# Building an antibody interface on a DUF4404 family protein

The target is a DUF4404 family protein from a Planctomycetaceae bacterium, and the binder is an antibody Fv with chains VH and VL, each numbered sequentially.

Target: MDTNELNDTLASLHEELTHGQELDEESRERLRVLLDDIRVALDGDPAERESPSSKDGSLGDRLQSAVVEFEAAHPHTSQLIGRIADGLSNMGI

Starting design: VH: EVQLVQSGPEVKKPGASIKVSCRASGYNFFISYLTWVRQAPGQGLEWMGWIDAFDGETNSAQKFQGRVTMTTDTSTSTAYMEVRSLRSDDTAVYYCARARLYGGRIIGIDYWGQGTLVTVSS VL: DIVMTQSPLSLPVTLGQPASISCRSSRGLVERDGYTSLNWFQQRPGQSPRRLIHNISDRGSGVPDRFSGSGSRTDFTLKISRVEAEDVGVYYCMQGESSPPTFGQGTKVEIK

Predicted structure:
Amino acid sequence: MDTNELNDTLASLHEELTHGQELDEESRERLRVLLDDIRVALDGDPAERESPSSKDGSLGDRLQSAVVEFEAAHPHTSQLIGRIADGLSNMGI
Amino acid sequence: EVQLVQSGPEVKKPGASIKVSCRASGYNFFISYLTWVRQAPGQGLEWMGWIDAFDGETNSAQKFQGRVTMTTDTSTSTAYMEVRSLRSDDTAVYYCARARLYGGRIIGIDYWGQGTLVTVSS
Amino acid sequence: DIVMTQSPLSLPVTLGQPASISCRSSRGLVERDGYTSLNWFQQRPGQSPRRLIHNISDRGSGVPDRFSGSGSRTDFTLKISRVEAEDVGVYYCMQGESSPPTFGQGTKVEIK
């Protein structure tokens, strides 16, 4: 996943969050937190990647949990999260 | 390597406007914030505002609300900050810097532009 | 607004000796999600500010380990274990916990 593809996927997820037609408020808040976590993980200096999310592998685990949780009721959102999870894994995050 | 390159120095008269540019390279501009900080001659640092390049959301210090506009152009990885109705006490070096935010809090400001001197005098 | 107060404002130091700069916030800074938004910057003469420390004690990339940060709640300290000639400049603390982010007045470090 190159930078342009990652940015397009993040923009798509943000669109799902902000327009919210498919999401209840609990799901929207969960995605807001995940999006913030993703941006912090991506925005760090590679030499300084010792954030809480990288320390126990929790961002990757939380993204995979979200894929499963959203799959039934919000399959498009689940797919976007899955693509981001794969992209971050390929970057070593 | 991360770089923030700002537009050159300017001299303005009171009442005019200034628009400072900040061109970013070496990182993913789209997912990042930029903050603007100024420093009057011989003085300390004063926060002006930040802009989220991701969605264009801004936050500015109360003293500047109404006369500061911050924008970005993602296609050129460039941020802009405009100050209108300039006064002599707006004479300062204006810096852009990459900011990291989480939950609305600044968790880091890690790379700074070279600064843009704006002199306001009649 | 949270007021950040530095002391001293002027700090003449001897090469090779330690230096210590205090920063106090008018309101206790809170740790959230493992992070407290207390930062330190160095501004060498004629240069832009440079990040030294964030999250109270975390050094930025390329910052020598002679710089260390500590503190909690309202009281924070930047230490330079052995001052070098290149450490001359002005040092600022900053809180980014609440809007507006605010800086201390700066501490000017000079070689005496």

The structures and the binding outcomes described here are all computed by a model, not measured in the laboratory.

## CDR-H1 and CDR-H2 on the helices

The first variant carries four edits to the starting design, which is the current lead. In VH they are Phe30 to Tyr, Asp52 to Glu and Arg100 to Tyr; in VL, His54 to Asn. Phe30, in CDR-H1, packs against target Asn7 and Ala11. Asp52, in CDR-H2, forms a salt bridge with target Arg39. Arg100, in CDR-H3, lightly meets Val40, Asp43 and Gly44, and VL His54, in the framework, grazes Glu48. By the model, this variant is much less likely to bind, so the starting design stays the current lead. No binding arrangement is predicted with confidence. Glu keeps the negative charge of Asp but is longer, which may not suit the pairing with Arg39.

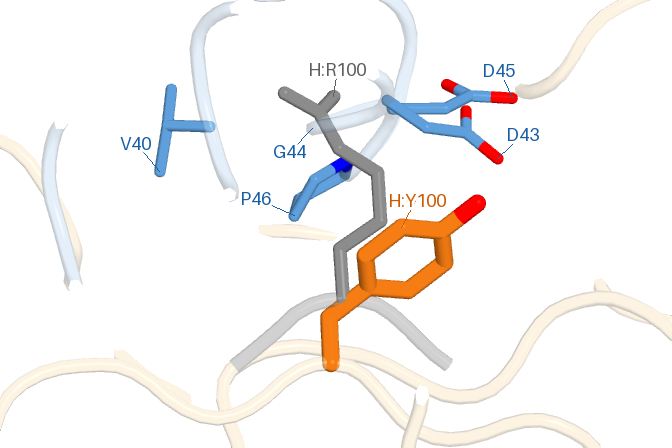
VH Arg100 to Tyr near target Val40, Asp43 and Gly44, with the old side chain in gray, the new one in orange and target residues in blue. Each close-up shows one of several predicted models, with close polar atoms joined by dashes; a bond that most other predictions lack is treated as absent in the text.

The next variant edits VH Tyr33 to Thr, Phe54 to Leu and Arg98 to Asn, and VL Pro101 to Ala. Tyr33 (CDR-H1) packs on target Arg39, while Phe54 (CDR-H2) covers Leu10, Ala11, His14 and Arg39. Arg98 (CDR-H3) has a salt bridge and a hydrogen bond to Asp43; VL Pro101 (CDR-L3) has no steady target contact. Predicted affinity increases, and all four edits carry forward in the new current lead. Thr33 now only skims Arg39, Leu54 keeps His14 and Arg39, and Asn98 keeps a hydrogen bond to Asp43. These contacts are fewer, not richer, so they do not explain the gain.

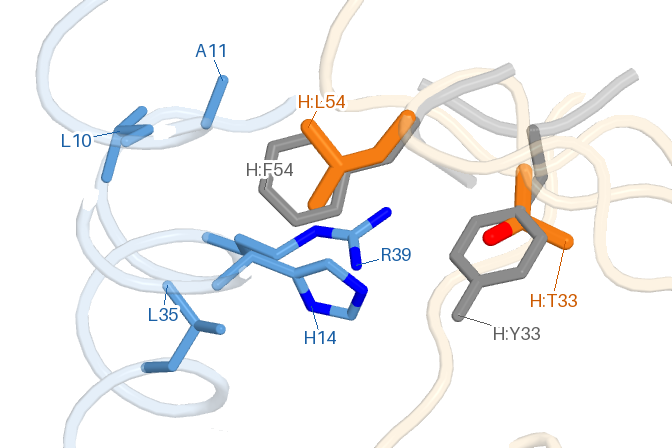
VH Phe54 to Leu and Tyr33 to Thr near target Leu10, Ala11, His14 and Arg39.

Four VH edits follow: Tyr27 to His, Ser32 to Arg, Leu54 to Ile and Tyr111 to Phe. Tyr27 (CDR-H1) packs on target Gly44, Ser32 lies lightly against Arg39, Leu54 packs on His14 and Arg39, and Tyr111 (CDR-H3) hydrogen-bonds to Glu48. The modelled interaction gets much weaker, and the current lead is unchanged. The model is not confident where this variant would sit. One likely factor is that Phe111 lacks the hydroxyl group of Tyr and cannot replace its side chain's hydrogen bond to Glu48.

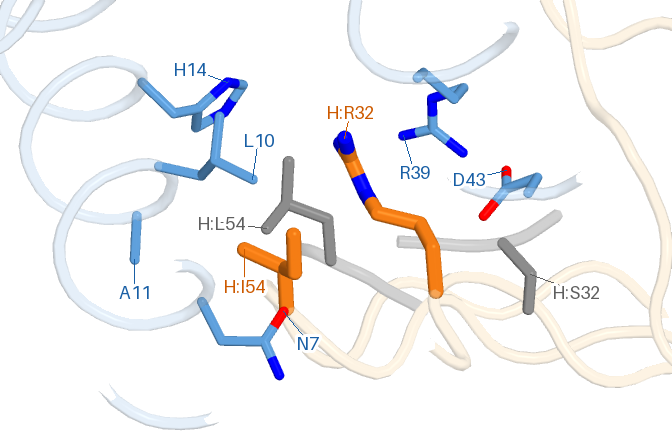
VH Leu54 to Ile and Ser32 to Arg near target His14, Arg39 and Asp43.

## CDR-H3 and the VL edge

Here VH Asn28 becomes Asp, Leu101 becomes Ile and Tyr111 becomes Phe, while VL Ser61 becomes Asn. Asn28 (CDR-H1) hydrogen-bonds to target Asn7, Leu101 (CDR-H3) just reaches Val40, Tyr111 hydrogen-bonds to Glu48, and VL Ser61 (CDR-L2) packs on Glu48. Predicted affinity decreases sharply; the current lead holds. No reliable contacts can be read for the new residues. Asp28 may suit neutral Asn7 less well because it brings a charge to that spot.

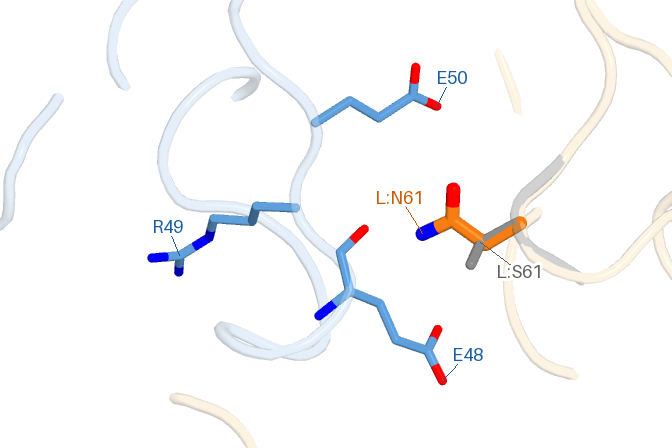
VL Ser61 to Asn near target Glu48, Arg49 and Glu50, with the variant laid onto the earlier design's pose.

Another variant combines VH Leu54 to Ile, Tyr102 to Ile and Gly103 to Asn with VL Ser61 to Thr. Leu54 packs on target His14 and Arg39. Tyr102 (CDR-H3) packs on Asp36 and Asp37 and hydrogen-bonds to Asp37, the backbone of Gly103 hydrogen-bonds to Asp36, and VL Ser61 packs on Glu48. The model rates this variant much less likely to bind than the current lead, which remains in place. Its predicted placement is too uncertain to give contacts. Ile102 probably hurts, since its side chain cannot hydrogen-bond to Asp37.

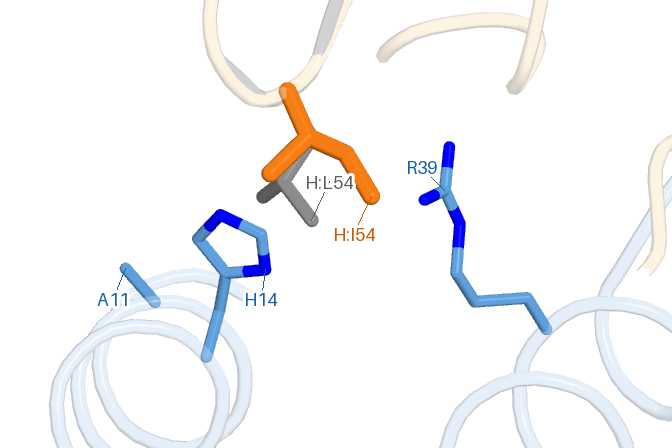
VH Leu54 to Ile near target Ala11, His14 and Arg39, with the variant laid onto the earlier design's pose.

In this variant, VH Thr33 changes to Gly, Leu54 to Phe and Tyr102 to Arg, and VL Ile56 changes to Val. Thr33 only brushes target Arg39, Leu54 packs on His14 and Arg39, and Tyr102 packs on Asp36 and Asp37 with a hydrogen bond to Asp37. VL Ile56 (CDR-L2) has no steady target contact. The variant is more likely to bind, by the model, and becomes the current lead with all four edits. Phe54 now covers Leu10, His14, Leu35 and Arg39. Arg102 forms a salt bridge with Asp37 and packs on Val40, and Ser32 gains a hydrogen bond to Asp43. In exchange, Asp55 loses its contacts with His14, and Asn98 its hydrogen bond to Asp43. The larger aromatic surface and the new opposite-charge pair plausibly help, though the edits are not separated.

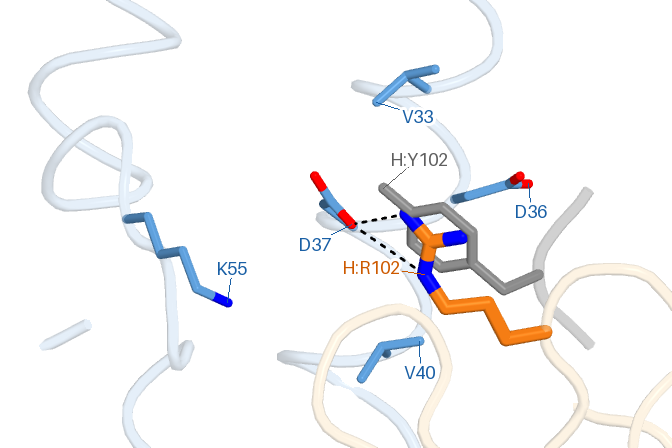
VH Tyr102 to Arg near target Asp36, Asp37 and Val40.

## Around Arg39 and Asp43

Three VH edits, Asp52 to Ser, Phe54 to Tyr and Tyr111 to Glu, are joined by VL Tyr35 to Phe. Asp52 holds its salt bridge with target Arg39, Phe54 packs across Leu10, His14, Leu35 and Arg39, Tyr111 packs on Asp45, and VL Tyr35 (CDR-L1) packs on Val40. The modelled interaction weakens greatly, leaving the current lead as it was. Tyr54 keeps the packing and adds a hydrogen bond to the backbone of Leu10. However, Ser52 scarcely meets Arg39, Glu111 has no steady contact, and VL Phe35 hardly reaches Val40. The lost charge pair at Arg39 is a likely contributor.

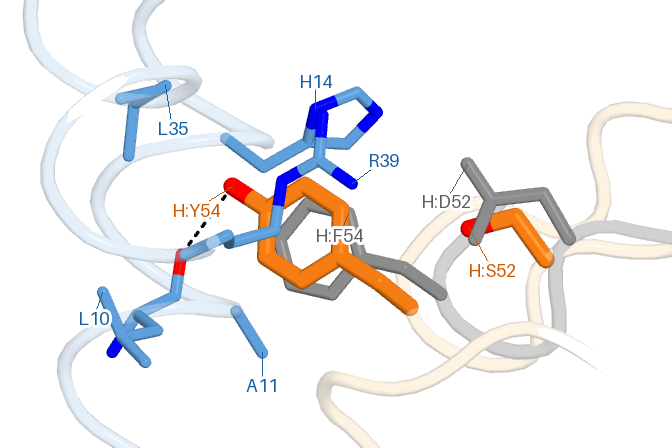
VH Phe54 to Tyr and Asp52 to Ser near target Leu10, His14, Leu35 and Arg39.

The following variant has VH Phe30 to His, Ile31 to Tyr and Ser32 to Glu, plus VL Gly60 to Arg. Phe30 packs on target Asn7 and Ala11. Ile31 (CDR-H1) packs on Leu42, and its backbone hydrogen-bonds to Arg39. Ser32 hydrogen-bonds to Asp43, and VL Gly60 (CDR-L2) sits lightly by Glu48. Predicted affinity drops by a large margin, and the current lead stands. The model settles on no dependable arrangement. Glu32 would bring a negative charge towards the negative Asp43, a probable source of repulsion.

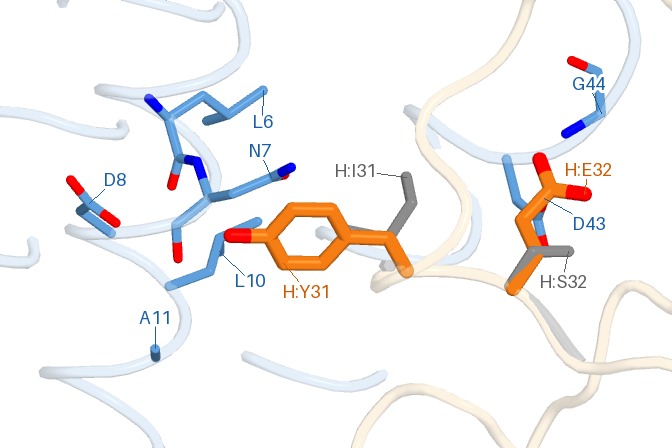
VH Ile31 to Tyr and Ser32 to Glu near target Asn7, Leu10, Asp43 and Gly44, with the variant laid onto the earlier design's pose.

## From CDR-H3 across to VL

Now VH Leu101 becomes Phe, Asp110 becomes Glu and Tyr111 becomes Phe, with VL Ser61 to Val. Leu101 only grazes target Val40 and Asp43, Asp110 (CDR-H3) lies near the like-charged Glu48, and Tyr111 packs on Asp45. VL Ser61 packs on Glu48, and its backbone hydrogen-bonds there too. By the model, the variant is less likely to bind, and the current lead is kept. Phe111 still packs on Asp45, Glu110 still faces Glu48, and VL Val61 keeps its packing but not the backbone hydrogen bond. VH Val2 and Arg100 gain contacts with Asp45 and the Val40 backbone. Meanwhile VL Tyr35 loses Val40, and VL Arg51 (framework) loses its salt bridge with Asp45, which may account for part of the decrease.

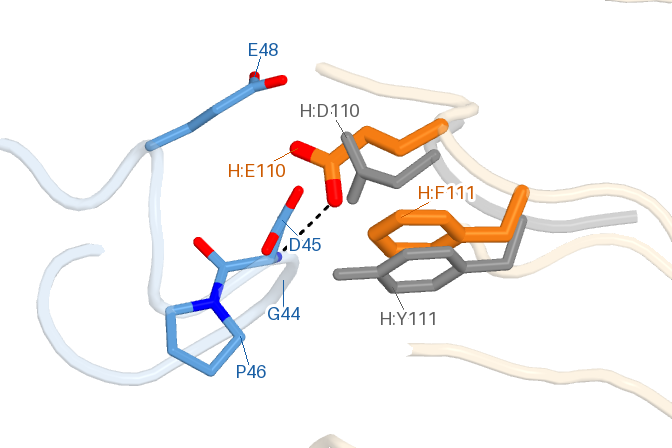
VH Asp110 to Glu and Tyr111 to Phe near target Asp45 and Glu48.

VH Ile31 to Leu and Arg102 to Val are tried with VL Gly60 to Ser and Ser61 to Ala. Ile31 packs on target Leu42 and bonds to Arg39 through its backbone; Arg102 has its salt bridge with Asp37 and packs on Val40. VL Gly60 touches Glu48 lightly, and VL Ser61 packs there with a backbone hydrogen bond. The modelled interaction becomes much weaker, so none of these edits is kept. Leu31 keeps the old contacts and adds Leu10, and both VL positions keep theirs. Val102 packs only on Asp36. The missing positive charge opposite Asp37 is the clearest likely cause.

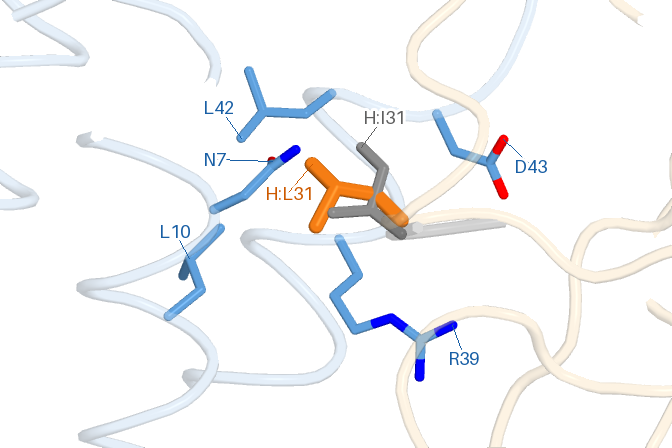
VH Ile31 to Leu near target Leu10, Arg39 and Leu42.

The edits in the next variant are VH Phe30 to His, Ala99 to Lys and Ile107 to Leu, and VL Tyr35 to Lys. Phe30 packs on target Asn7 and Ala11, Ala99 (CDR-H3) is barely in reach of Asp43, and both Ile107 (CDR-H3) and VL Tyr35 pack on Val40. The computed result is a large fall in affinity, and the current lead does not change. His30 keeps Asn7 but loses Ala11, Leu107 still packs on Val40, and Lys99 adds little. VL Lys35 forms a salt bridge with Glu50, while VL Arg51 loses the one with Asp45. The polar His probably suits Ala11 less well than Phe does.

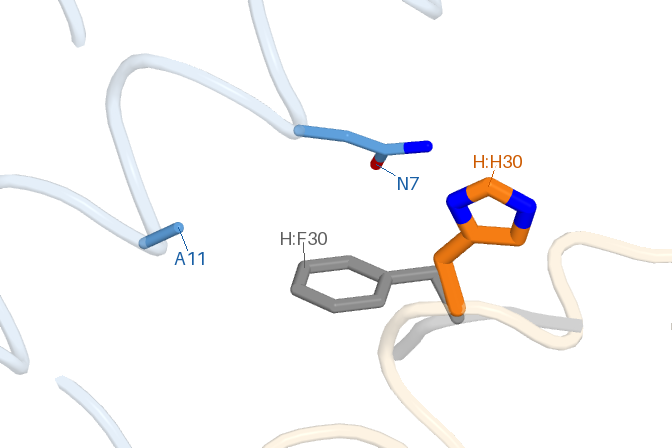
VH Phe30 to His near target Asn7 and Ala11.

## The Asn7 and Ala11 patch and its surroundings

All four edits are in VH this time: Phe30 to Ile, Ser32 to Asp, Arg100 to Tyr and Tyr111 to Val. Phe30 packs on target Asn7 and Ala11, Ser32 hydrogen-bonds to Asp43, Arg100 packs on Asp43 and Gly44, and Tyr111 packs on Asp45. The model finds this variant much less likely to bind, and the current lead persists. No contact can be assigned with confidence. Asp32 would add a negative charge beside Asp43, while Tyr100 would remove a positive one, a combination likely to be unfavorable.

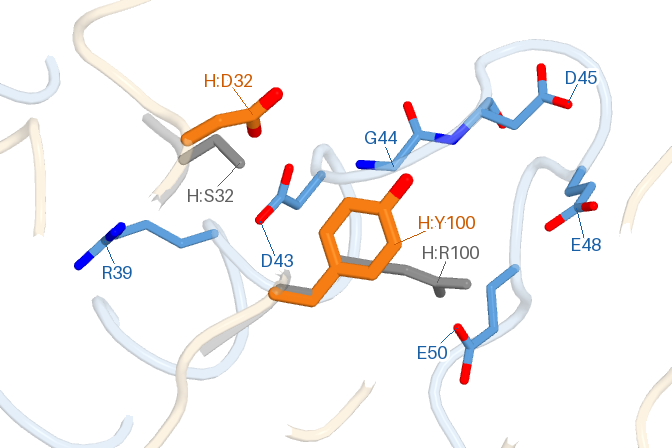
VH Arg100 to Tyr and Ser32 to Asp near target Arg39, Asp43, Gly44 and Asp45, with the variant laid onto the earlier design's pose.

A further variant has VH Phe30 to Leu, Ala99 to Gly and Ile107 to Arg, with VL Tyr35 to Asp. Phe30 sits on target Asn7 and Ala11, Ala99 is at the margin of Asp43, and Ile107 and VL Tyr35 both pack on Val40. Predicted affinity decreases strongly, and the current lead is retained. The modelled placement is unreliable. Arg107 and VL Asp35 would each put a charge near the nonpolar Val40, which may cost favorable packing.

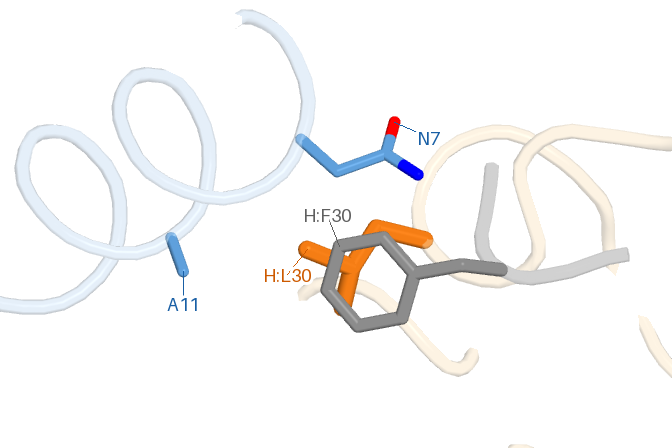
VH Phe30 to Leu near target Asn7 and Ala11.

VH Asn28 to Lys, Phe30 to Tyr and Ile107 to Tyr come together with VL Ser61 to His. Asn28 hydrogen-bonds to target Asn7, Phe30 packs on Asn7 and Ala11, and Ile107 packs on Val40. VL Ser61 packs on Glu48 and hydrogen-bonds to it through the backbone. The modelled interaction is far weaker, and the current lead remains. The computed complex gives no trustworthy view of the new contacts. Tyr30 may fit less well because it adds a polar group close to Ala11.

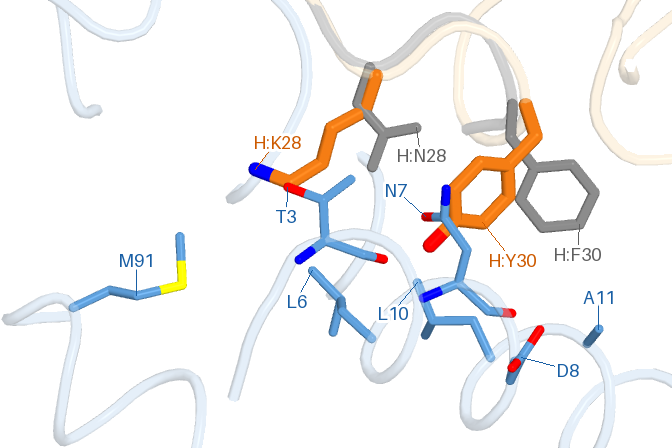
VH Phe30 to Tyr and Asn28 to Lys near target Asn7, Leu10 and Ala11, with the variant laid onto the earlier design's pose.

## The acidic residues facing CDR-H3 and VL

Again every edit is in VH: Ser32 to Asp, Arg102 to Gly, Asp110 to Leu and Tyr111 to Arg. Ser32 hydrogen-bonds to target Asp43, Arg102 pairs with Asp37 and packs on Val40, Asp110 lies near the like-charged Glu48, and Tyr111 packs on Asp45. This variant is much less likely to bind, by the model, and the current lead is untouched. Its position on the target is not confidently predicted. Gly102 has no side chain with which to replace Arg's salt bridge, a probable loss.

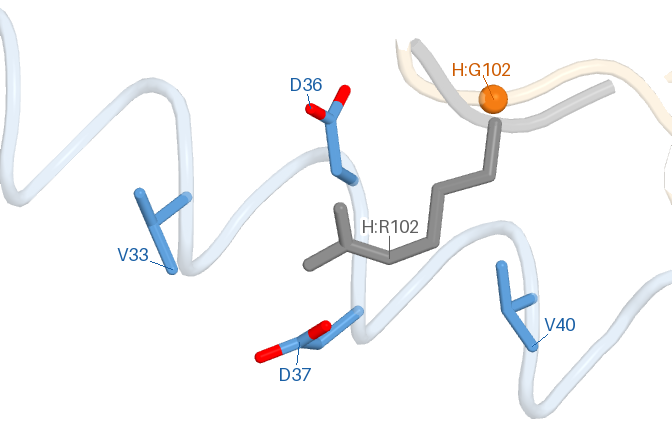
VH Arg102 to Gly near target Asp36, Asp37 and Val40, with the variant laid onto the earlier design's pose.

VH Ser32 to Ile and Tyr111 to Trp are paired with VL Tyr35 to Val and Ser61 to Arg. Ser32 hydrogen-bonds to target Asp43, Tyr111 packs on Asp45, and VL Tyr35 packs on Val40. VL Ser61 packs on Glu48 and makes its backbone hydrogen bond. A large decrease in predicted affinity follows, and the current lead stays. Nothing certain can be said of the new contacts. Ile32 cannot offer a side-chain hydrogen bond to Asp43, which may contribute.

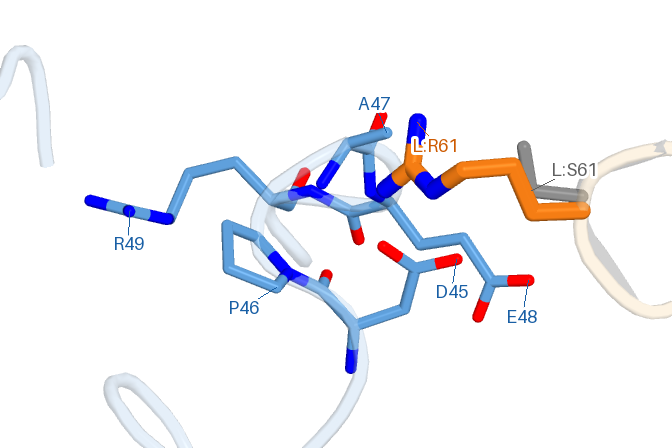
VL Ser61 to Arg near target Asp45 and Glu48, with the variant laid onto the earlier design's pose.

The VH edits Asp52 to Thr, Asp110 to Pro and Tyr111 to His accompany VL Tyr35 to Met. Asp52 forms the salt bridge with target Arg39, Asp110 faces Glu48, Tyr111 packs on Asp45, and VL Tyr35 packs on Val40. The modelled interaction gets much weaker, and the current lead is not replaced. Thr52 barely meets Arg39, and the other three new residues have no steady target contact. Ile107 also loses Val40. Arg100 gives up its packing on Asp43 and Gly44 for a hydrogen bond to the Val40 backbone, Arg102 packs on Pro52, and the Gly103 backbone bonds to Asp36. Those gains probably do not offset the lost charge pair at Arg39.

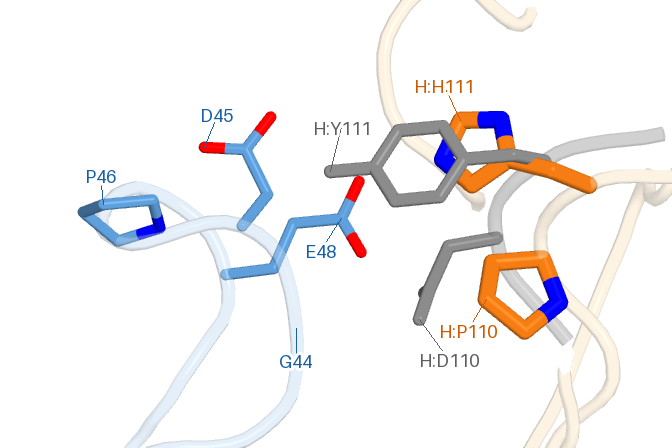
VH Tyr111 to His and Asp110 to Pro near target Asp45 and Glu48.

VH Phe30 to Leu, Leu101 to Tyr and Arg102 to Thr are combined with VL Tyr35 to Arg. Phe30 packs on target Asn7 and Ala11, Leu101 scarcely touches Val40 and Asp43, Arg102 holds Asp37 and packs on Val40, and VL Tyr35 packs on Val40. By the model, binding is much less likely, and the current lead stands. The new arrangement is not resolved with confidence. Uncharged Thr102 cannot form Arg's salt bridge with Asp37, a likely part of the loss.

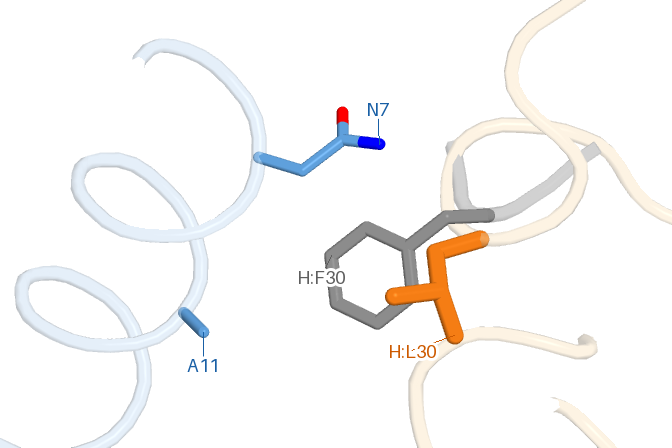
VH Phe30 to Leu near target Asn7 and Ala11, with the variant laid onto the earlier design's pose.

## What this target wants from a binder

The overall best is the variant that brought in VH Gly33, Phe54 and Arg102 with VL Val56. It also keeps VH Asn98 and VL Ala101 from the earlier improvement. The model rates it much more likely to bind than the starting design, with moderate confidence in its interface.

Final design: VH: EVQLVQSGPEVKKPGASIKVSCRASGYNFFISGLTWVRQAPGQGLEWMGWIDAFDGETNSAQKFQGRVTMTTDTSTSTAYMEVRSLRSDDTAVYYCANARLRGGRIIGIDYWGQGTLVTVSS VL: DIVMTQSPLSLPVTLGQPASISCRSSRGLVERDGYTSLNWFQQRPGQSPRRLIHNVSDRGSGVPDRFSGSGSRTDFTLKISRVEAEDVGVYYCMQGESSPATFGQGTKVEIK

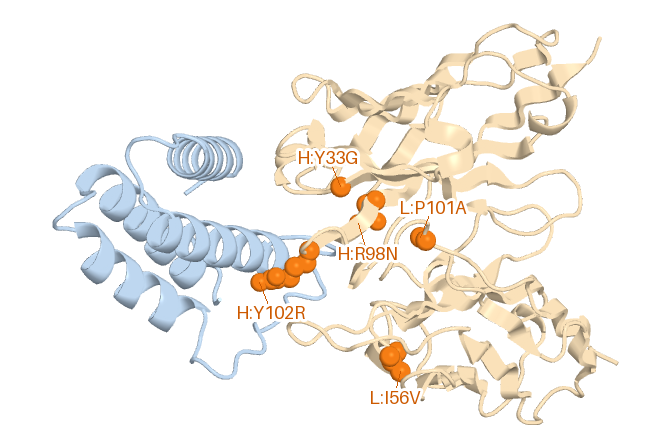
The whole final complex, with the target in pale blue, the binder in pale orange and the side chains that differ from the start as orange spheres.

On the helices, the predictions favor an aromatic Phe at VH 30 against Asn7 and Ala11; Tyr, His, Ile and Leu all appear in much weaker variants. Phe54 spreads over Leu10, His14, Leu35 and Arg39. Leu54 also features in an improved variant, so Phe is not a strict requirement.

Charge matters in two places. Asp52 pairs with Arg39, and Glu, Ser and Thr there all accompany large losses. Arg102 pairs with Asp37, and Val, Gly and Thr do no better in its place.

Near the acidic loop, a small, neutral Ser at VH 32 is favored beside Asp43; Asp, Glu, Arg and Ile are best avoided. VL Arg51, never edited, forms salt bridges with Asp45 and Glu48. VL Ser61 works partly through its backbone, so Ala can keep its contacts, yet no replacement there belongs to an improved variant.

Around Val40, Ile at VH 107 and Tyr at VL 35 supply packing, and charged replacements look risky. At VH 111, Tyr or Phe can pack on Asp45, while Glu and His lose that contact.

Because edits always came in groups, these are preferences inferred from the predictions, not proven effects of single residues.